The target is a STAS/SEC14 domain-containing protein from an Anaerolineales bacterium.

Target sequence: MKWELIHNTIDKILVVKTEGVLDLPSADRMRAEGWKVLKEHKYLRCLLDHSKADGISLSTLEIYDLPKRYKELNIPYNFRMAVVVPNTMQEDMAFFETVCRNNGYSVSVFFDHESALSWLKS

Starting nanobody, numbered sequentially along the chain: QVQLQESGGGLVQPGGSLRLSCAASGTISSFFSKGWYRQAPGKERELVASIPFTGRANYAESVEGRFTISRDNVKNTLYLQMNSLKPEDTAMYYCRDFGTTSWGQGTQVTVSS

Predicted complex (target, then binder):
Amino acid sequence: MKWELIHNTIDKILVVKTEGVLDLPSADRMRAEGWKVLKEHKYLRCLLDHSKADGISLSTLEIYDLPKRYKELNIPYNFRMAVVVPNTMQEDMAFFETVCRNNGYSVSVFFDHESALSWLKS
Amino acid sequence: QVQLQESGGGLVQPGGSLRLSCAASGTISSFFSKGWYRQAPGKERELVASIPFTGRANYAESVEGRFTISRDNVKNTLYLQMNSLKPEDTAMYYCRDFGTTSWGQGTQVTVSS
């Protein structure tokens, strides 16, 4: 899996664009890299764009446990993350939204970049 | 990279039964829904059945009561039990993992007297 970090300095949003298959080890590395950049620039908003990904290979348990990884990094609860996924994944990813929100994290899933960006600005 | 391989198709008489299997190789998630699609000659590919990780299956109206989808998350295998087959069920059948963007090669089901 590969990713590109793109700084939207106007809106103070870090955009992360992914390609390939996302699995837990690569998600962990991507999260650590992205969070370091977010902290360095004092951004509280991230757009994670999986629209060109080939797949997401996380188990249900791994999805359920993602908020623990956010807590380990001391990600603040006022941080907001929009996640863009291909349309076929969006319904299943509602579980991820629910898990994150039940743990106090502001996470929303979208199937297009513009809706995600609009939500982050609101 | 995920590879999907359908099997279990064949020629069967009306009223007969077939059981399709879909084996997955590579890294796949137990989290995402799995499904079976079919495509008859000259028609668009249509969703036949799907099953989310919760296990509550959904069916196209044309097959409800006759087809049963099931998944084995340990073996990464998806099944479609097809009973009371009709000529209208003749199609190429494809499995899909909704967590990926790829398709398998399909398995042909032909229902004719």

All structures and outcomes here are computational predictions, and none has been measured experimentally.

The first variant, F98→Y in the binder's CDR3, scores about level with the starting design. Both rings only graze target T88, M89 and D92, so the added hydroxyl seems to find nothing useful to do. The starting design remains the running best.

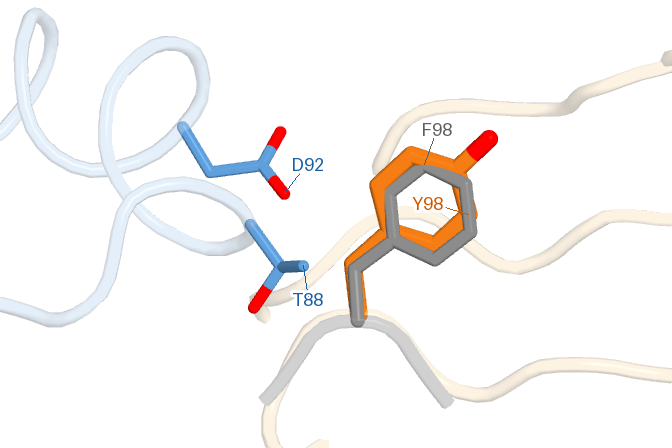
Binder F98→Y beside target T88 and D92, with the old side chain in gray, the new one in orange and target residues in blue. Each close-up shows one of several predicted models, with close polar atoms joined by dashes; the discussion ignores those that don't recur across predictions.

G99→E, one position along, is predicted to impair binding. The glycine makes a backbone-to-backbone hydrogen bond with target I56, whereas the glutamate variant cannot be placed reliably on the target. Closely paired backbones can leave little room for a side chain, which may be the problem with a long, charged one here.

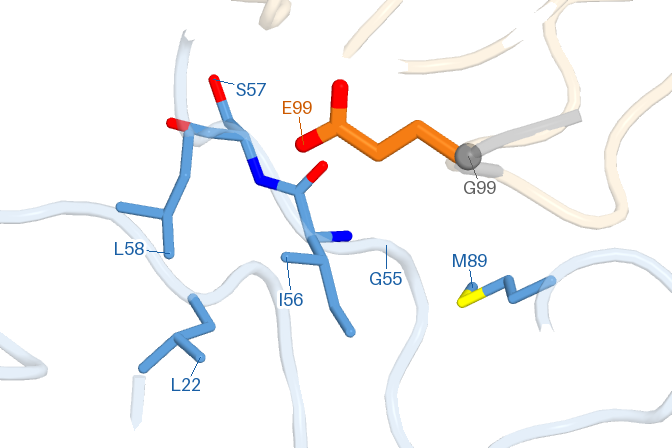
G99→E overlaid on the earlier pose, near target G55, I56, S57 and M89.

In CDR1, F32→N scores below the running best. The phenylalanine rests against target I56, M89, D92 and M93, a largely hydrophobic patch. With asparagine the model finds no convincing binding mode, plausibly because a small polar amide cannot cover that surface.

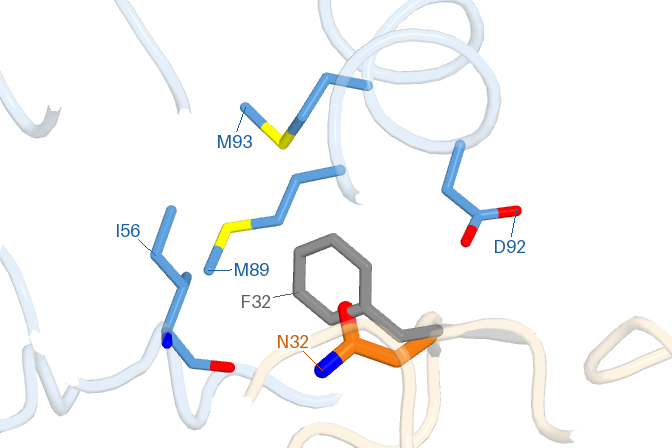
F32→N overlaid on the earlier pose, among target I56, M89, D92 and M93.

F32→I is computed to be unfavorable too. Isoleucine keeps the position hydrophobic, yet the complex becomes uncertain. A shorter, branched side chain probably cannot reach across target I56 and the two methionines as the ring does.

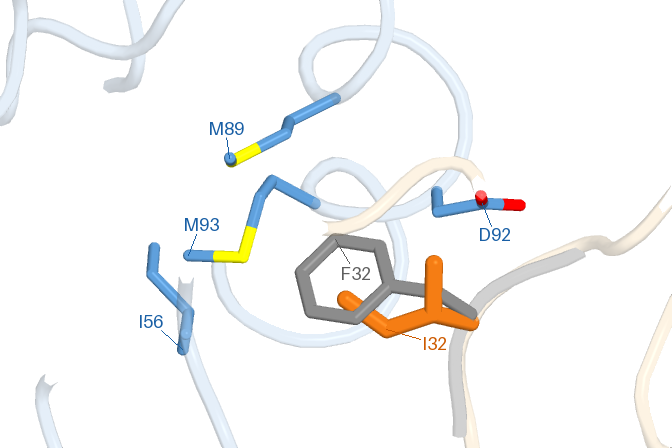
F32→I superimposed on the earlier pose, with target I56, M89, D92 and M93.

F32→M is another predicted loss. Methionine is longer and more flexible than isoleucine, but it gives no dependable pose either. Together, the three substitutions suggest that this patch prefers the size and flat shape of phenylalanine, and that hydrophobicity alone is not enough. The binder keeps F32.

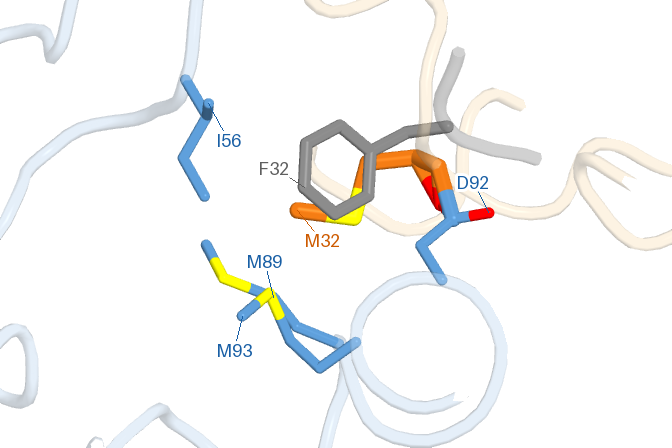
F32→M beside target I56, M89, D92 and M93.

With T101→N in CDR3, the nanobody is less likely to bind, by the model. The threonine's backbone hydrogen-bonds to the backbone of target D54, and after the mutation the binder's placement is unclear. Asparagine could in principle make the same bond, so that contact alone does not explain the loss.

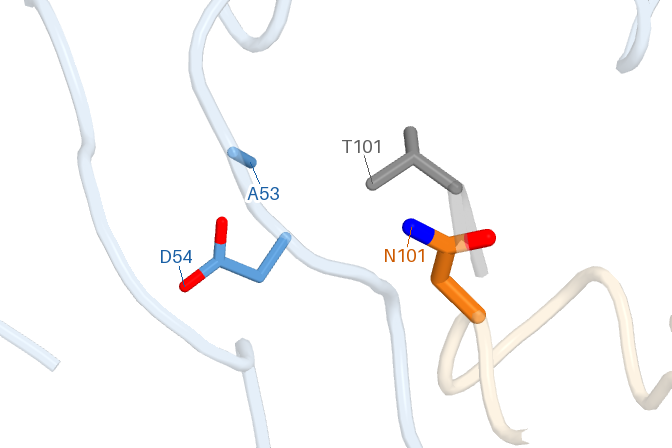
T101→N next to target A53 and D54.

The combination F31→H/S33→R/R96→T scores below the running best. Binder F31 lies against target S59, T60, I63, D92 and F95. Binder S33 hydrogen-bonds to target D92 through both backbone and side chain, while binder R96 only brushes target T88. The variant has no reliable pose. A more polar ring at 31 or a bulky arginine at 33 could be responsible, but the three effects cannot be separated.

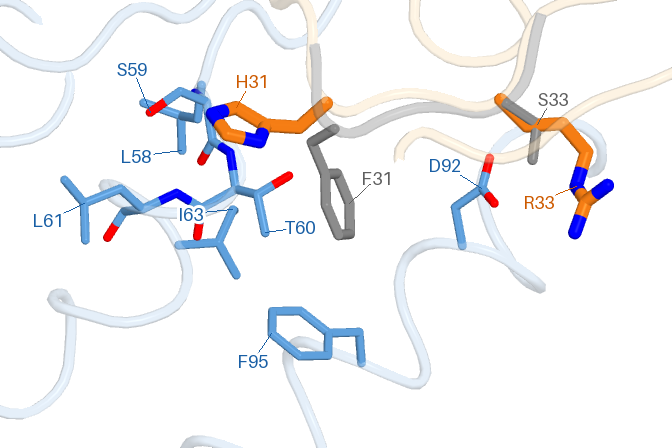
F31→H/S33→R overlaid on the earlier pose, near target S59, T60, I63, D92 and F95.

F31→M, made alone, is predicted to weaken binding. It removes the ring that spans target T60 and I63 on one side and D92 and F95 on the other, and the model no longer settles on a complex. A flexible chain is probably a poor substitute for a broad, rigid surface between these two helical segments.

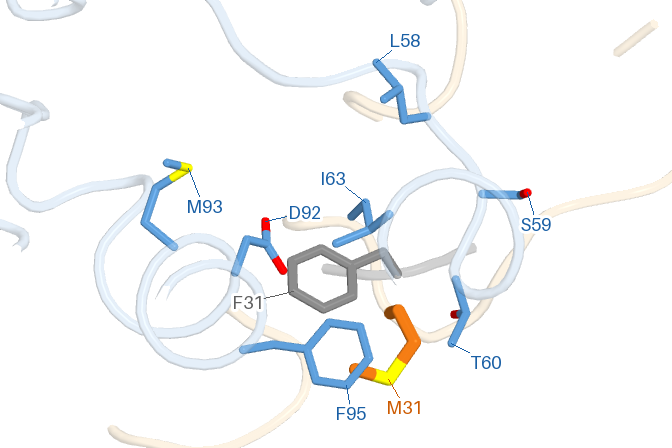
F31→M among target S59, T60, I63, D92 and F95.

S29→V is computed to be unfavorable. This CDR1 serine sits against target S57 and hydrogen-bonds to the backbone of target L58. Valine is bulkier and has no hydroxyl to offer, which may be why its variant cannot be positioned with confidence.

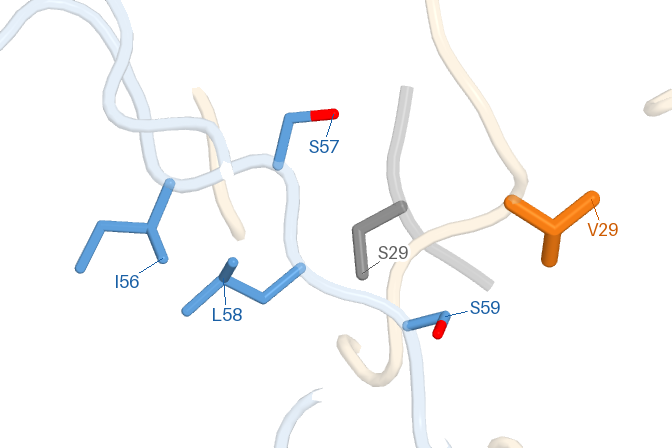
S29→V along target I56, S57, L58 and S59.

S29→K also scores below the running best, again with an uncertain pose. Lysine can donate hydrogen bonds, but its amine lies much farther from the main chain than serine's hydroxyl. Both substitutions fit the idea that the backbone of target L58 needs a short polar partner.

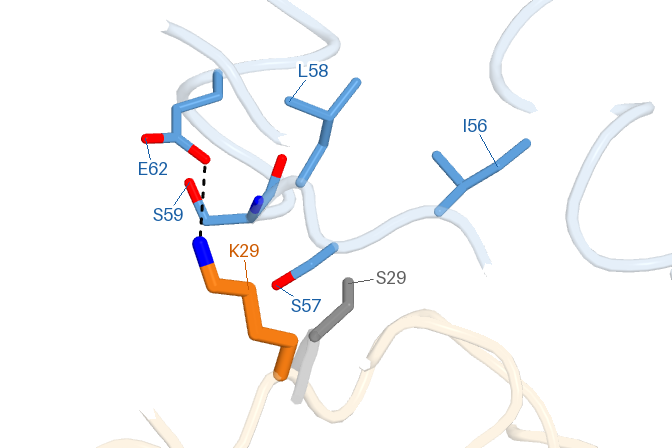
S29→K near target S57, L58, S59 and E62.

S30→D is predicted to improve binding. The serine hardly reaches target T60, whereas aspartate hydrogen-bonds to both its backbone and its side chain. Target T60 lies at the start of a helix, where a carboxylate is well suited to accept bonds from an exposed backbone NH and a nearby hydroxyl. That likely explains the gain, and this variant becomes the running best.

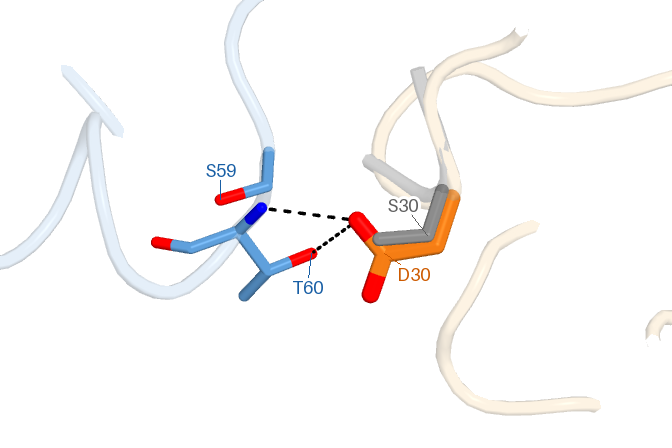
S30→D beside target S59 and T60.

Added on top of D30, T100→H is a further predicted gain. The CDR3 threonine makes only glancing contact with target D54, G55 and M89, while histidine settles against target G55 and S57. Binder T27 also picks up a backbone hydrogen bond to target S57. The larger, flat imidazole may cover this target loop better and help seat CDR1 beside it. H100 is carried forward.

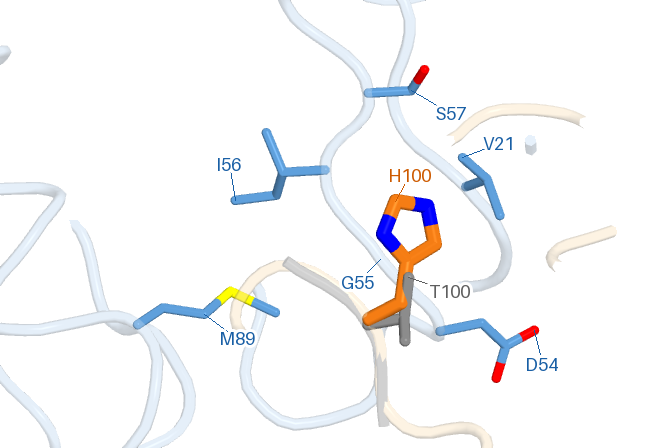
T100→H near target V21, D54, G55, S57 and M89.

I28→V/P52→N/F98→M scores above the running best. Before and after, binder position 28 only skims target S57, and position 52 does the same with target D92. The visible change is at 98, where phenylalanine's marginal contacts give way to a hydrogen bond from the methionine's backbone to target T88. A more flexible side chain might let CDR3 sit closer, but no variant isolates this mutation, so the credit belongs to the set. All three are kept.

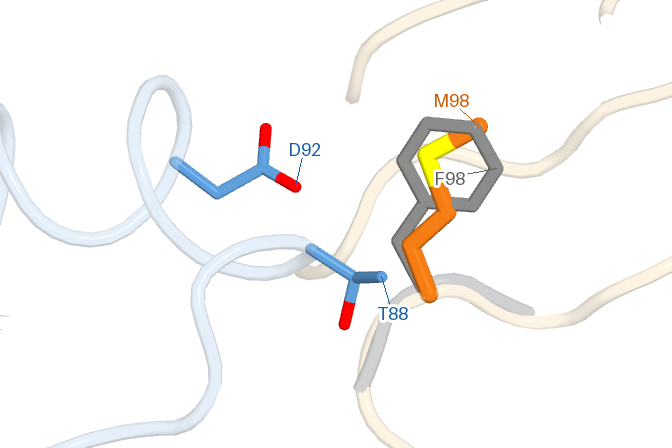
F98→M beside target T88 and D92.

T54→Q/R56→K/N58→P in the binder's CDR2 leaves predicted binding essentially unchanged. None of these positions holds a persistent contact with the target before or after, which fits the neutral result. The mutations are not carried forward.

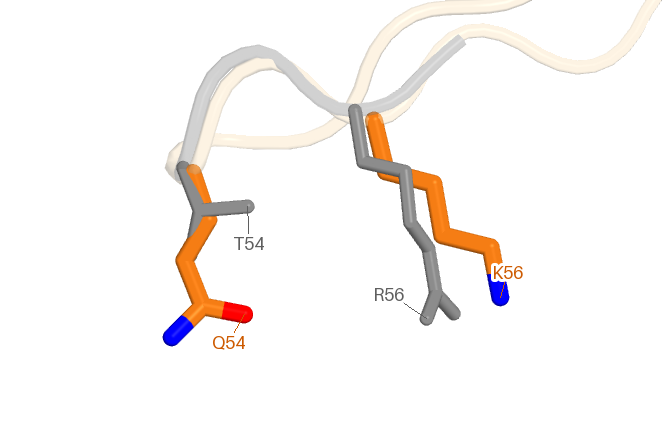
T54→Q/R56→K, with no target residue near enough to be drawn.

D30→G/F31→Y/F32→Y is a large predicted loss. Glycine removes the carboxylate that bonds to target T60, and each tyrosine brings a hydroxyl to a ring in largely hydrophobic surroundings. No trustworthy pose emerges. Lost hydrogen bonds, a looser CDR1 and crowded hydroxyls are all possible causes, and this variant cannot tell them apart.

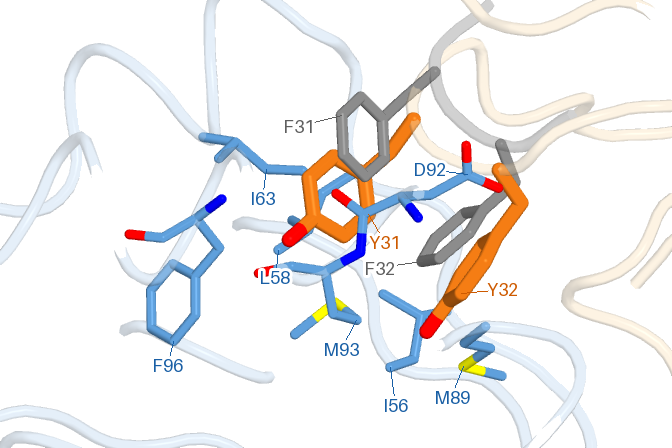
F31→Y/F32→Y overlaid on the earlier pose, among target I56, I63, M89, D92 and M93.

T27→S/S29→K/F53→L scores far below the running best. Before the change, binder T27 touches target V21 and bonds through its backbone to target S57, binder S29 bonds to the backbone of target L58, and binder F53 leans on target T60 and F95. Afterward the model cannot place the nanobody reliably. S29→K is unfavorable alone in the starting design and probably contributes, but the shares of the other two mutations are unknown.

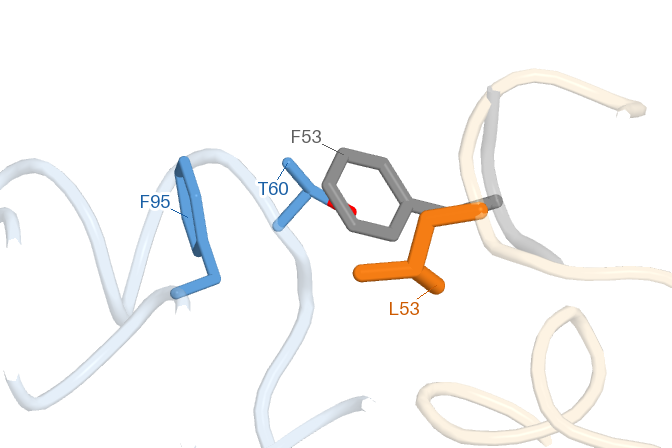
F53→L overlaid on the earlier pose, beside target T60 and F95.

The best design overall carries I28→V/S30→D/P52→N/F98→M/T100→H. It scores far above the starting nanobody, though its interface is predicted with only moderate confidence.

Final sequence: QVQLQESGGGLVQPGGSLRLSCAASGTVSDFFSKGWYRQAPGKERELVASINFTGRANYAESVEGRFTISRDNVKNTLYLQMNSLKPEDTAMYYCRDMGHTSWGQGTQVTVSS

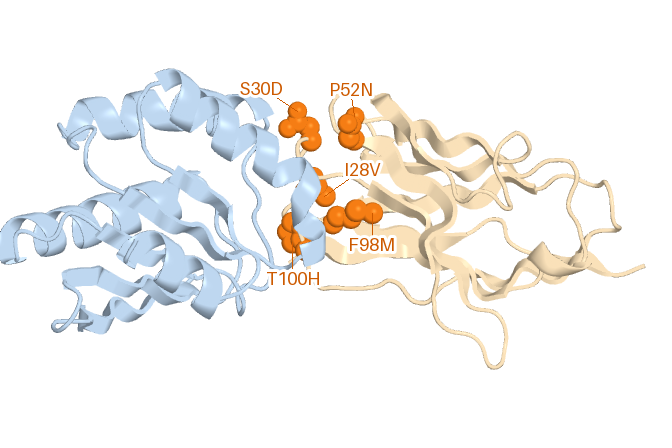
The final complex, with the target in pale blue, the binder in pale orange and the side chains that differ from the start as orange spheres.

Against this target, the predictions favor an aromatic center surrounded by short-range hydrogen bonds. Binder F31 and F32 cover the surface around target I56, I63, M89, M93 and F95, with binder F53 alongside, and phenylalanine outscores every single replacement tried at 31 and 32. Small polar side chains suit the flanks: serine at 29 for the backbone of target L58, aspartate at 30 for target T60, and serine at 33 for target D92, although 33 and 53 are never varied alone.

In CDR3, the model favors keeping the backbone bonds from binder G99 and T101 to target I56 and D54, with histidine at 100 lying against target V21, G55 and S57. Binder M98, favored as part of a set with V28 and N52, adds a backbone bond to target T88. The predictions argue against replacing the central phenylalanines, putting valine or lysine at 29, or introducing glutamate at 99 or asparagine at 101, and they show no benefit from the changes tried at the noncontacting binder positions 54, 56 and 58.